Scientist: The binder covers a surface of a DUF1893 domain-containing protein from Eubacteriales, where a helix runs through a short loop into a strand.

The target is MNNDIVTASQYLKDKGYTCVFCREDTMYSSTERGVKPLLDFIENGPNLRGFSAADKIVGKAAALLYVLLGVKEVYAPVMSETALYTLAHNGILPLCDCSVKSIRNRSGTGACPMEETVVDIDEPRQAVIAIQNKLNILKERRDEP

The starting minibinder, 63 residues long, is QSEEERMEKIFKKYPMLKKAFEILIKMGKESGGYSPERKERLANSFESFGVPKEKILNILNKL

Modelled complex:
Amino acid sequence: MNNDIVTASQYLKDKGYTCVFCREDTMYSSTERGVKPLLDFIENGPNLRGFSAADKIVGKAAALLYVLLGVKEVYAPVMSETALYTLAHNGILPLCDCSVKSIRNRSGTGACPMEETVVDIDEPRQAVIAIQNKLNILKERRDEP
Amino acid sequence: QSEEERMEKIFKKYPMLKKAFEILIKMGKESGGYSPERKERLANSFESFGVPKEKILNILNKL
């Protein structure tokens, strides 16, 4: 079926998922925010090589993680230009409704911490290490009394 | 009827696919092309939307 990306996109829109992966009759999904579900799939998830992916929003950090997951294509309503370039450079078809120069919050004050973390990283495994370290730092600050 | 006309018809139907194609061409020119494995994967993805596989491969091979 050539409609895996259509299926993934529909589930993304209909069910409150933050990311959806489809290949033929197989689907995986997550409702967790940010890049954490992608890291979880990389470390402990099923093999997603060749899957079609849909995501709520894709910046460079997520794009580098999708490269490691080995998906064949990624759709999101919004992608950053650096995400489009990252996916395309790695042979992954980047599909979006709207592209933006940077992923911004509603106030427009800047990029999210993950985007800053990977700004100068193009190698996906280096990105995983940097992202994991950043998340651990942010979690330790929140969790420590 | 031609592969070019079919590709143009599909790009009109799927503007996001046209945007993706333009990005892929730009990046390929800047990086000196794509590996054979990456070209095959990309061509298969375009074929799943109805774009002739050989048309995409020919374009990617000329980067």

How do they meet?

Colleague: The binder's second helix lies against target L84, Y85, A88 and the strand residues L93 to L95. Its third helix covers target N90 and G91 and also reaches that strand. All structures and binding changes here are computed, not measured.

Scientist: Each round builds on the best design so far, the working design. If L17A, L24Y and F49V go in, is the complex more or less stable?

Colleague: Less stable, by prediction, so the starting design stays. Binder Y24 adds a hydrogen bond to the target's A88 backbone, and V49 packs against target L93 and L95, but binder positions 17 and 20 lose target L93. That loss may outweigh the gains, though no single mutation can be blamed.

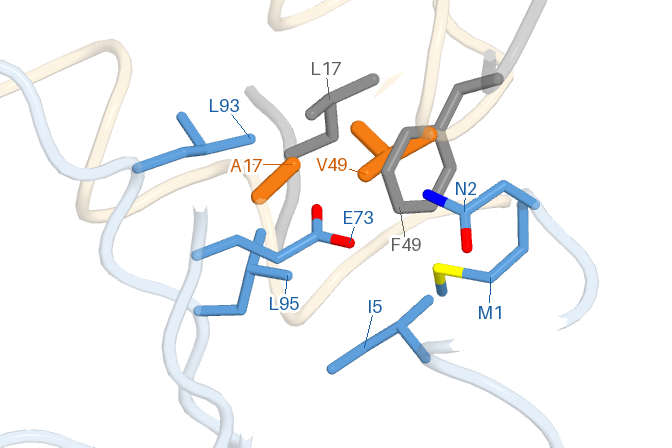
F49V and L17A near target I5, L93 and L95, with old side chains gray, new ones orange and target residues blue. Each close-up shows one of several predicted models, with close polar atoms joined by dashes; some don't hold up in repeat predictions, and the text doesn't count them.

Scientist: Is A20F with I23V a gain or a loss for binding?

Colleague: A large predicted loss, with no reliable placement of the binder. In the working design, A20 sits against target L93 and P94, and I23 against target L84 and Y85. A phenyl ring may not fit where alanine's methyl does.

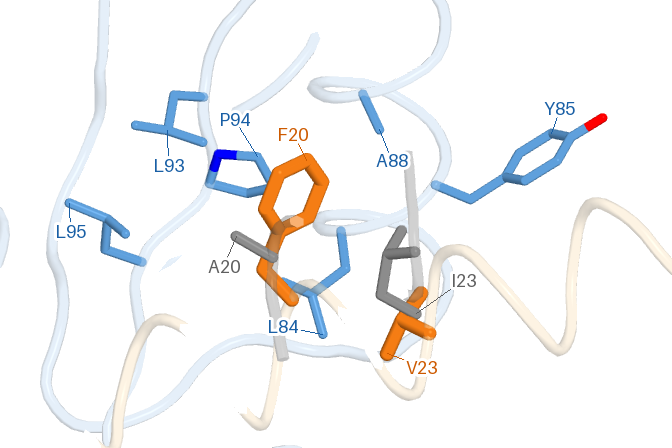
A20F and I23V beside target L84, Y85, L93 and P94.

Scientist: Does S48E bring stronger binding?

Colleague: No, predicted binding is about the same, and serine stays. This third-helix position trades contact with target N2 for a salt bridge to target K72. The glutamate also approaches target E73, whose like charge may cancel the benefit.

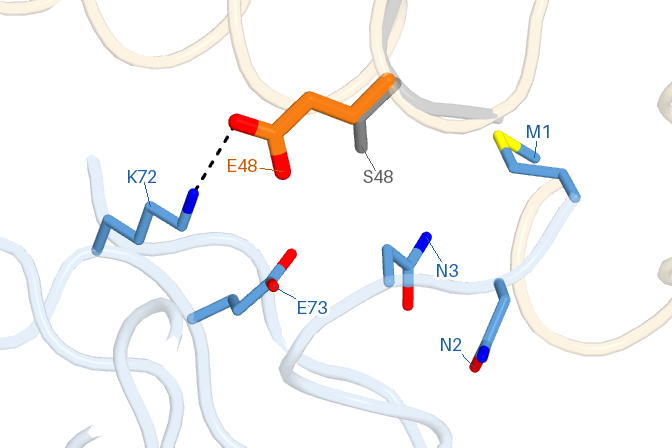
S48E with target N2, K72 and E73.

Scientist: Would M16F make the complex more or less stable?

Colleague: Much less stable, as modelled. Binder M16 touches target Y75 and L95, while phenylalanine keeps only L95. Despite new contacts elsewhere, binder L17 loses target L93 and binder R38 loses a hydrogen bond to target N90. The rigid ring may shift how the binder sits.

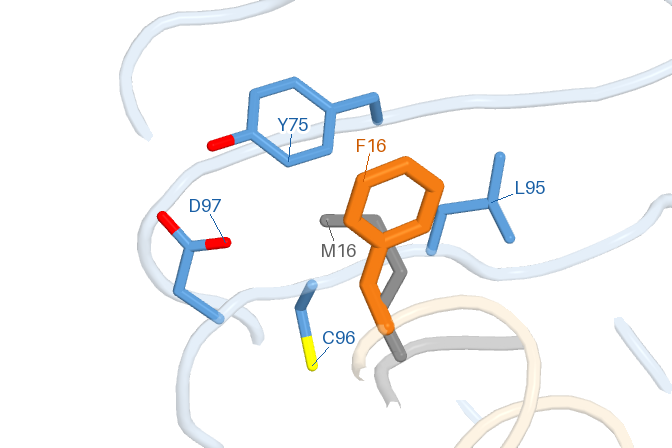
M16F beside target Y75 and L95.

Scientist: Is S48N a gain or a loss, in your view?

Colleague: A predicted gain, and it enters the working design. Where serine rested against target N2, asparagine only grazes target M1, N3 and K72, which hardly explains the result. A new hydrogen bond from binder K19 to target S99 may contribute.

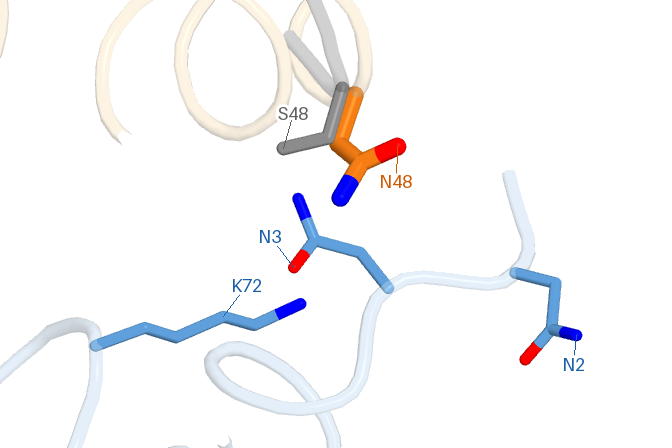
S48N near target N2, N3 and K72.

Scientist: Do L24H, M27Q and R38H strengthen binding?

Colleague: No, predicted binding weakens sharply, and the docking becomes uncertain. Binder L24 and M27 normally cover target A88, with M27 also on target Y85, while binder R38 bonds to the target's N90 backbone. Polar replacements probably suit the hydrophobic helix face poorly, but the arginine's loss may matter too.

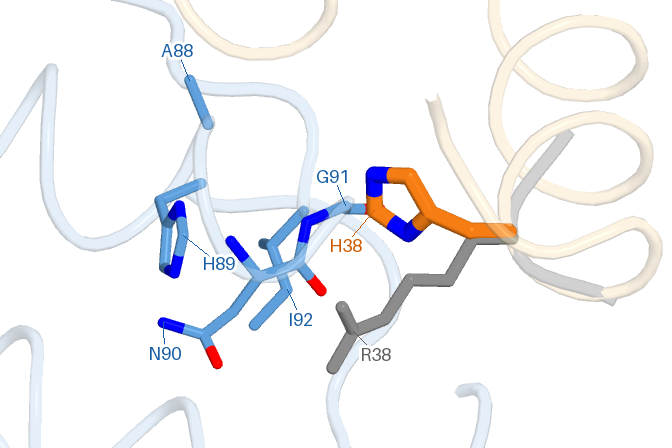
R38H near target H89, N90 and G91, with the variant laid onto the earlier design's pose.

Scientist: With A20W, L24M and N48Y, is the complex more or less stable?

Colleague: Far less stable in the prediction, which finds no trustworthy arrangement. Binder A20 again gives way to a large ring where it faced target L93 and P94. Crowding is plausible, although the other mutations cloud that reading.

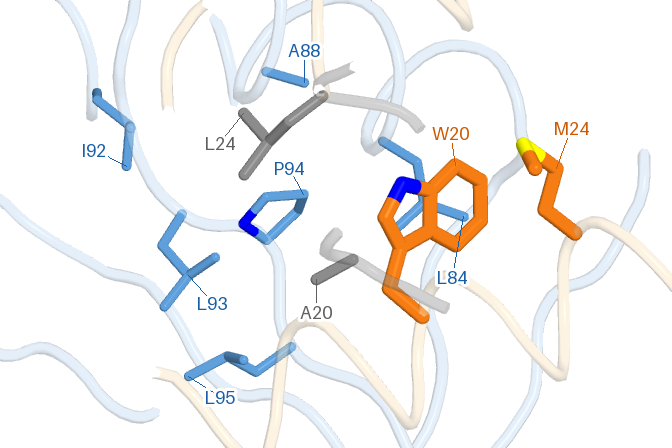
A20W and L24M beside target A88, L93 and P94.

Scientist: Are M27I and S45N a gain or a loss?

Colleague: A predicted wash, so neither is kept. Binder I27 retains target Y85 and A88 and adds H89. Binder position 45 swaps a hydrogen bond to target E73 for one to the K72 backbone. Binder Y34 loses its bond to the target's A88 backbone, perhaps offsetting the extra packing.

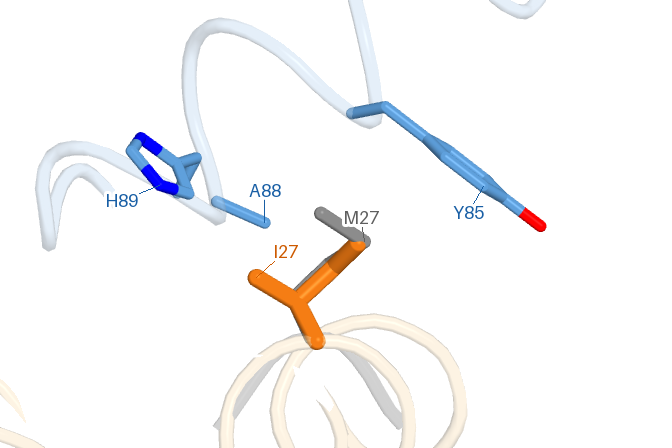
M27I with target Y85, A88 and H89.

Scientist: Do K19N, L24F and N48A bind more strongly than the working design?

Colleague: No, binding is expected to weaken. Binder F24 reaches beyond target A88 to L93 and P94, and binder A48 makes a backbone hydrogen bond with target N2. However, binder positions 19, 34 and 38 lose hydrogen bonds to target S99, A88 and N90, which may cost more.

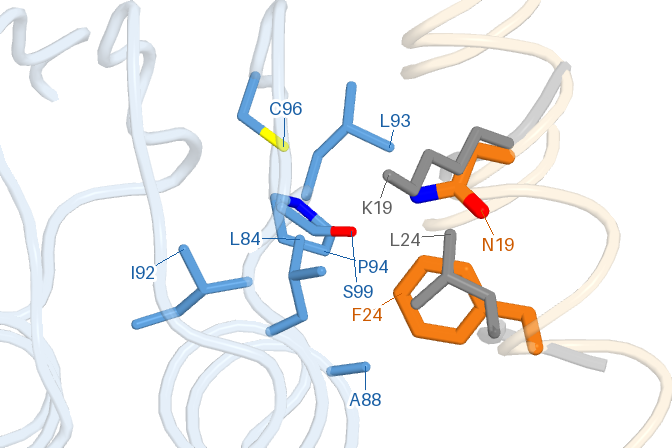
L24F and K19N near target A88, L93, P94 and S99.

Scientist: What would F49Y alone do to stability?

Colleague: Lower it, by prediction. Binder F49 packs against target I5 and L95, whereas tyrosine only brushes these and their neighbors. The added hydroxyl may be hard to accommodate in this largely hydrophobic patch.

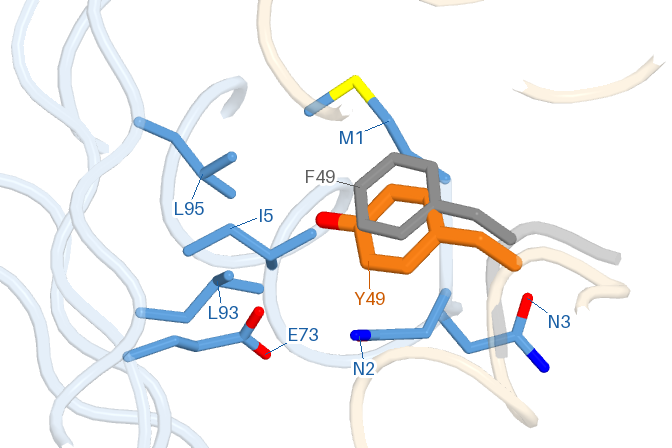
F49Y among target I5, E73, L93 and L95.

Scientist: Is the combination of M16L, R38E and S45N a gain or a loss?

Colleague: A computed gain, and all three carry forward. Binder L16 keeps target Y75 but releases L95. Binder E38 gives up arginine's backbone hydrogen bond and lies along target H89, N90 and G91. Binder N45 bonds to the target's K72 backbone and touches L93, while binder K19 moves from target S99 to the D97 backbone. The credit cannot be divided.

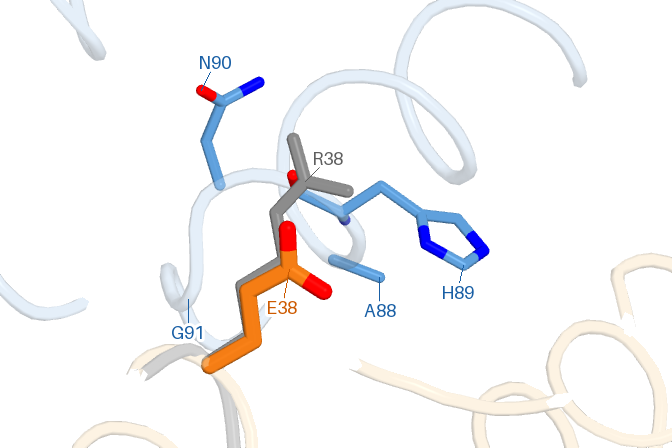
R38E near target H89, N90 and G91, with the old binder laid onto the new pose.

Scientist: Do L42I and F49L bring stronger binding?

Colleague: No, modelled binding is much weaker. Binder I42 still meets target G91, but position 49 leaves target I5 for N2, and binder E38 loses target N90 and G91. Both mutations preserve hydrophobicity, so shape probably matters along this third helix.

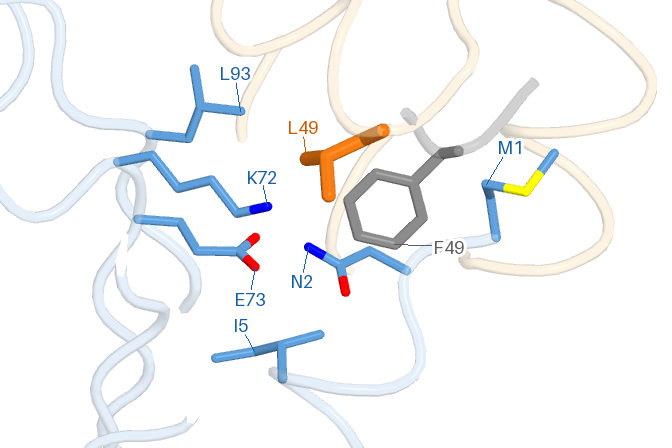
F49L near target N2, I5 and L93.

Scientist: If N48E goes in, is the complex more or less stable?

Colleague: About equally stable in the prediction, so asparagine stays. Glutamate replaces glancing contacts with a salt bridge to target K72, again without clear benefit. Surface salt bridges often contribute little because water competes for both charges.

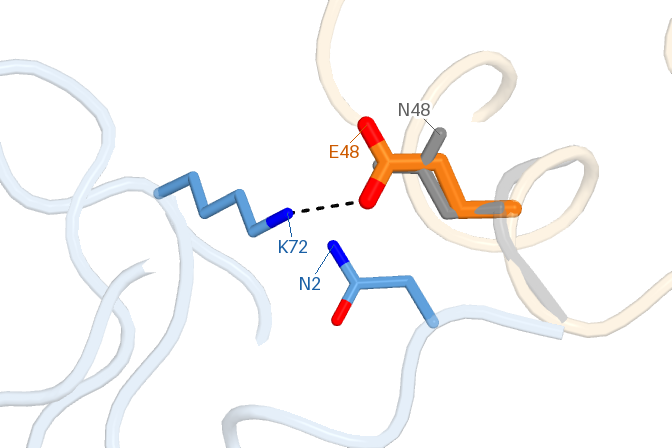
N48E with target N2 and K72.

Scientist: Are L17W, S31D and Y34N a gain or a loss?

Colleague: A heavy predicted loss, leaving no dependable bound structure. Beforehand, binder L17 just reaches target L93 and L95, binder S31 touches target Y85 and hydrogen-bonds to H89, and binder Y34, in a loop, covers target A88 and H89. Added bulk, added charge or lost aromatic packing could each be responsible.

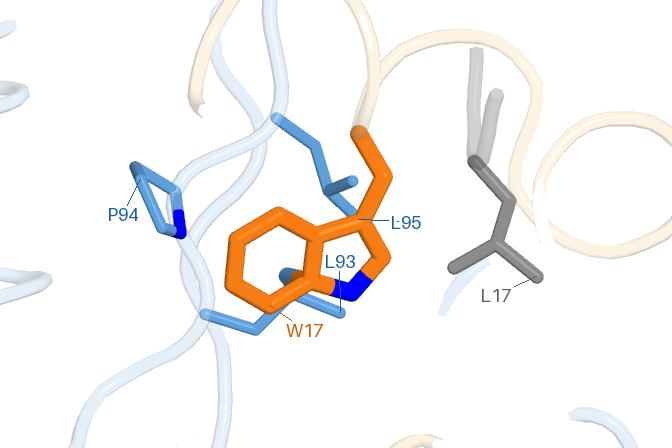
L17W beside target L93, P94 and L95.

Scientist: Do E38I, N48W and F49Q strengthen binding?

Colleague: No, predicted binding roughly matches the working design, which stands. Binder I38 covers the same target residues as glutamate, suggesting that charge is unnecessary there. Binder W48 only skims target K72, and Q49 exchanges packing on target I5 for a hydrogen bond to E73. New contacts from binder A20 and L24 to target P94 may help compensate for the lost ring.

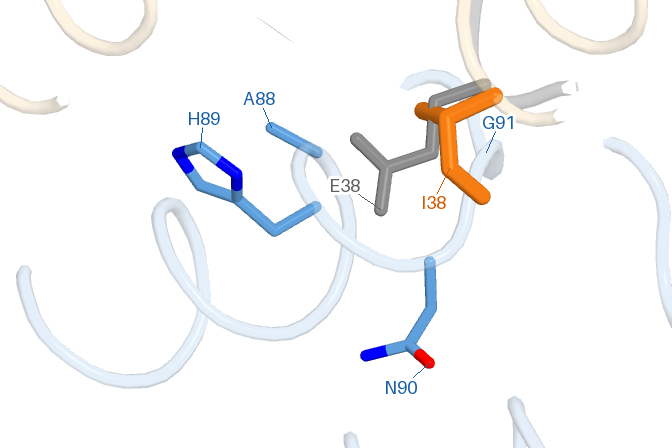
E38I with target H89, N90 and G91.

Scientist: Would M27I with E38V make the complex more or less stable?

Colleague: More stable, as computed, and both are kept. Binder I27 adds target A88 to L84 and Y85, while binder V38 keeps target H89 and N90 but releases G91. Binder A20 and L24 gain target P94, and binder N45 gains a bond to the target's G91 backbone. Since M27I was part of a neutral pair earlier, the benefit may depend on V38 or the surrounding sequence.

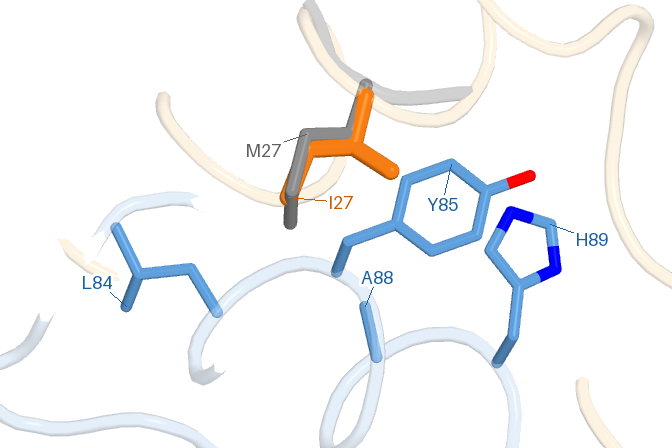
M27I beside target L84, Y85 and A88.

Scientist: Which design is best overall?

Colleague: That one, carrying M16L, M27I, R38V, S45N and S48N. It is predicted to bind far better than the start, with a confidently modelled interface.

Its sequence is QSEEERMEKIFKKYPLLKKAFEILIKIGKESGGYSPEVKERLANNFENFGVPKEKILNILNKL

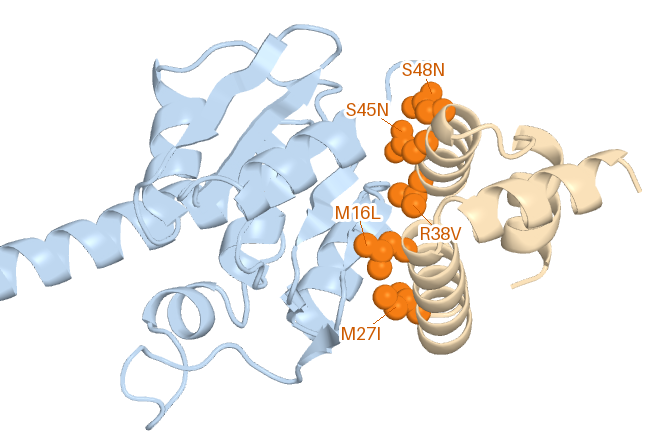
The final complex, with the target pale blue, the binder pale orange and side chains that differ from the start as orange spheres.

Scientist: So what does this target want from a binder?

Colleague: The predictions favor an aliphatic face on the binder's second helix: L16 on target Y75, a small A20 on target P94, and I23, L24 and I27 over target L84, Y85 and A88. Binder S31, Y34 and V38 gather around target H89.

On the third helix, they favor hydrophobic L42, F46 and F49 over target G91, L93 and I5, with polar R41 and N45 hydrogen-bonding to the target's backbone. Asparagine suits binder position 48, where a salt bridge offers no clear advantage.

They disfavor phenylalanine at binder position 16 and tyrosine at 49. Less certainly, because these mutations came in groups, they argue against large rings at 20, polar residues at 24 and 27, and smaller aliphatic side chains at 49.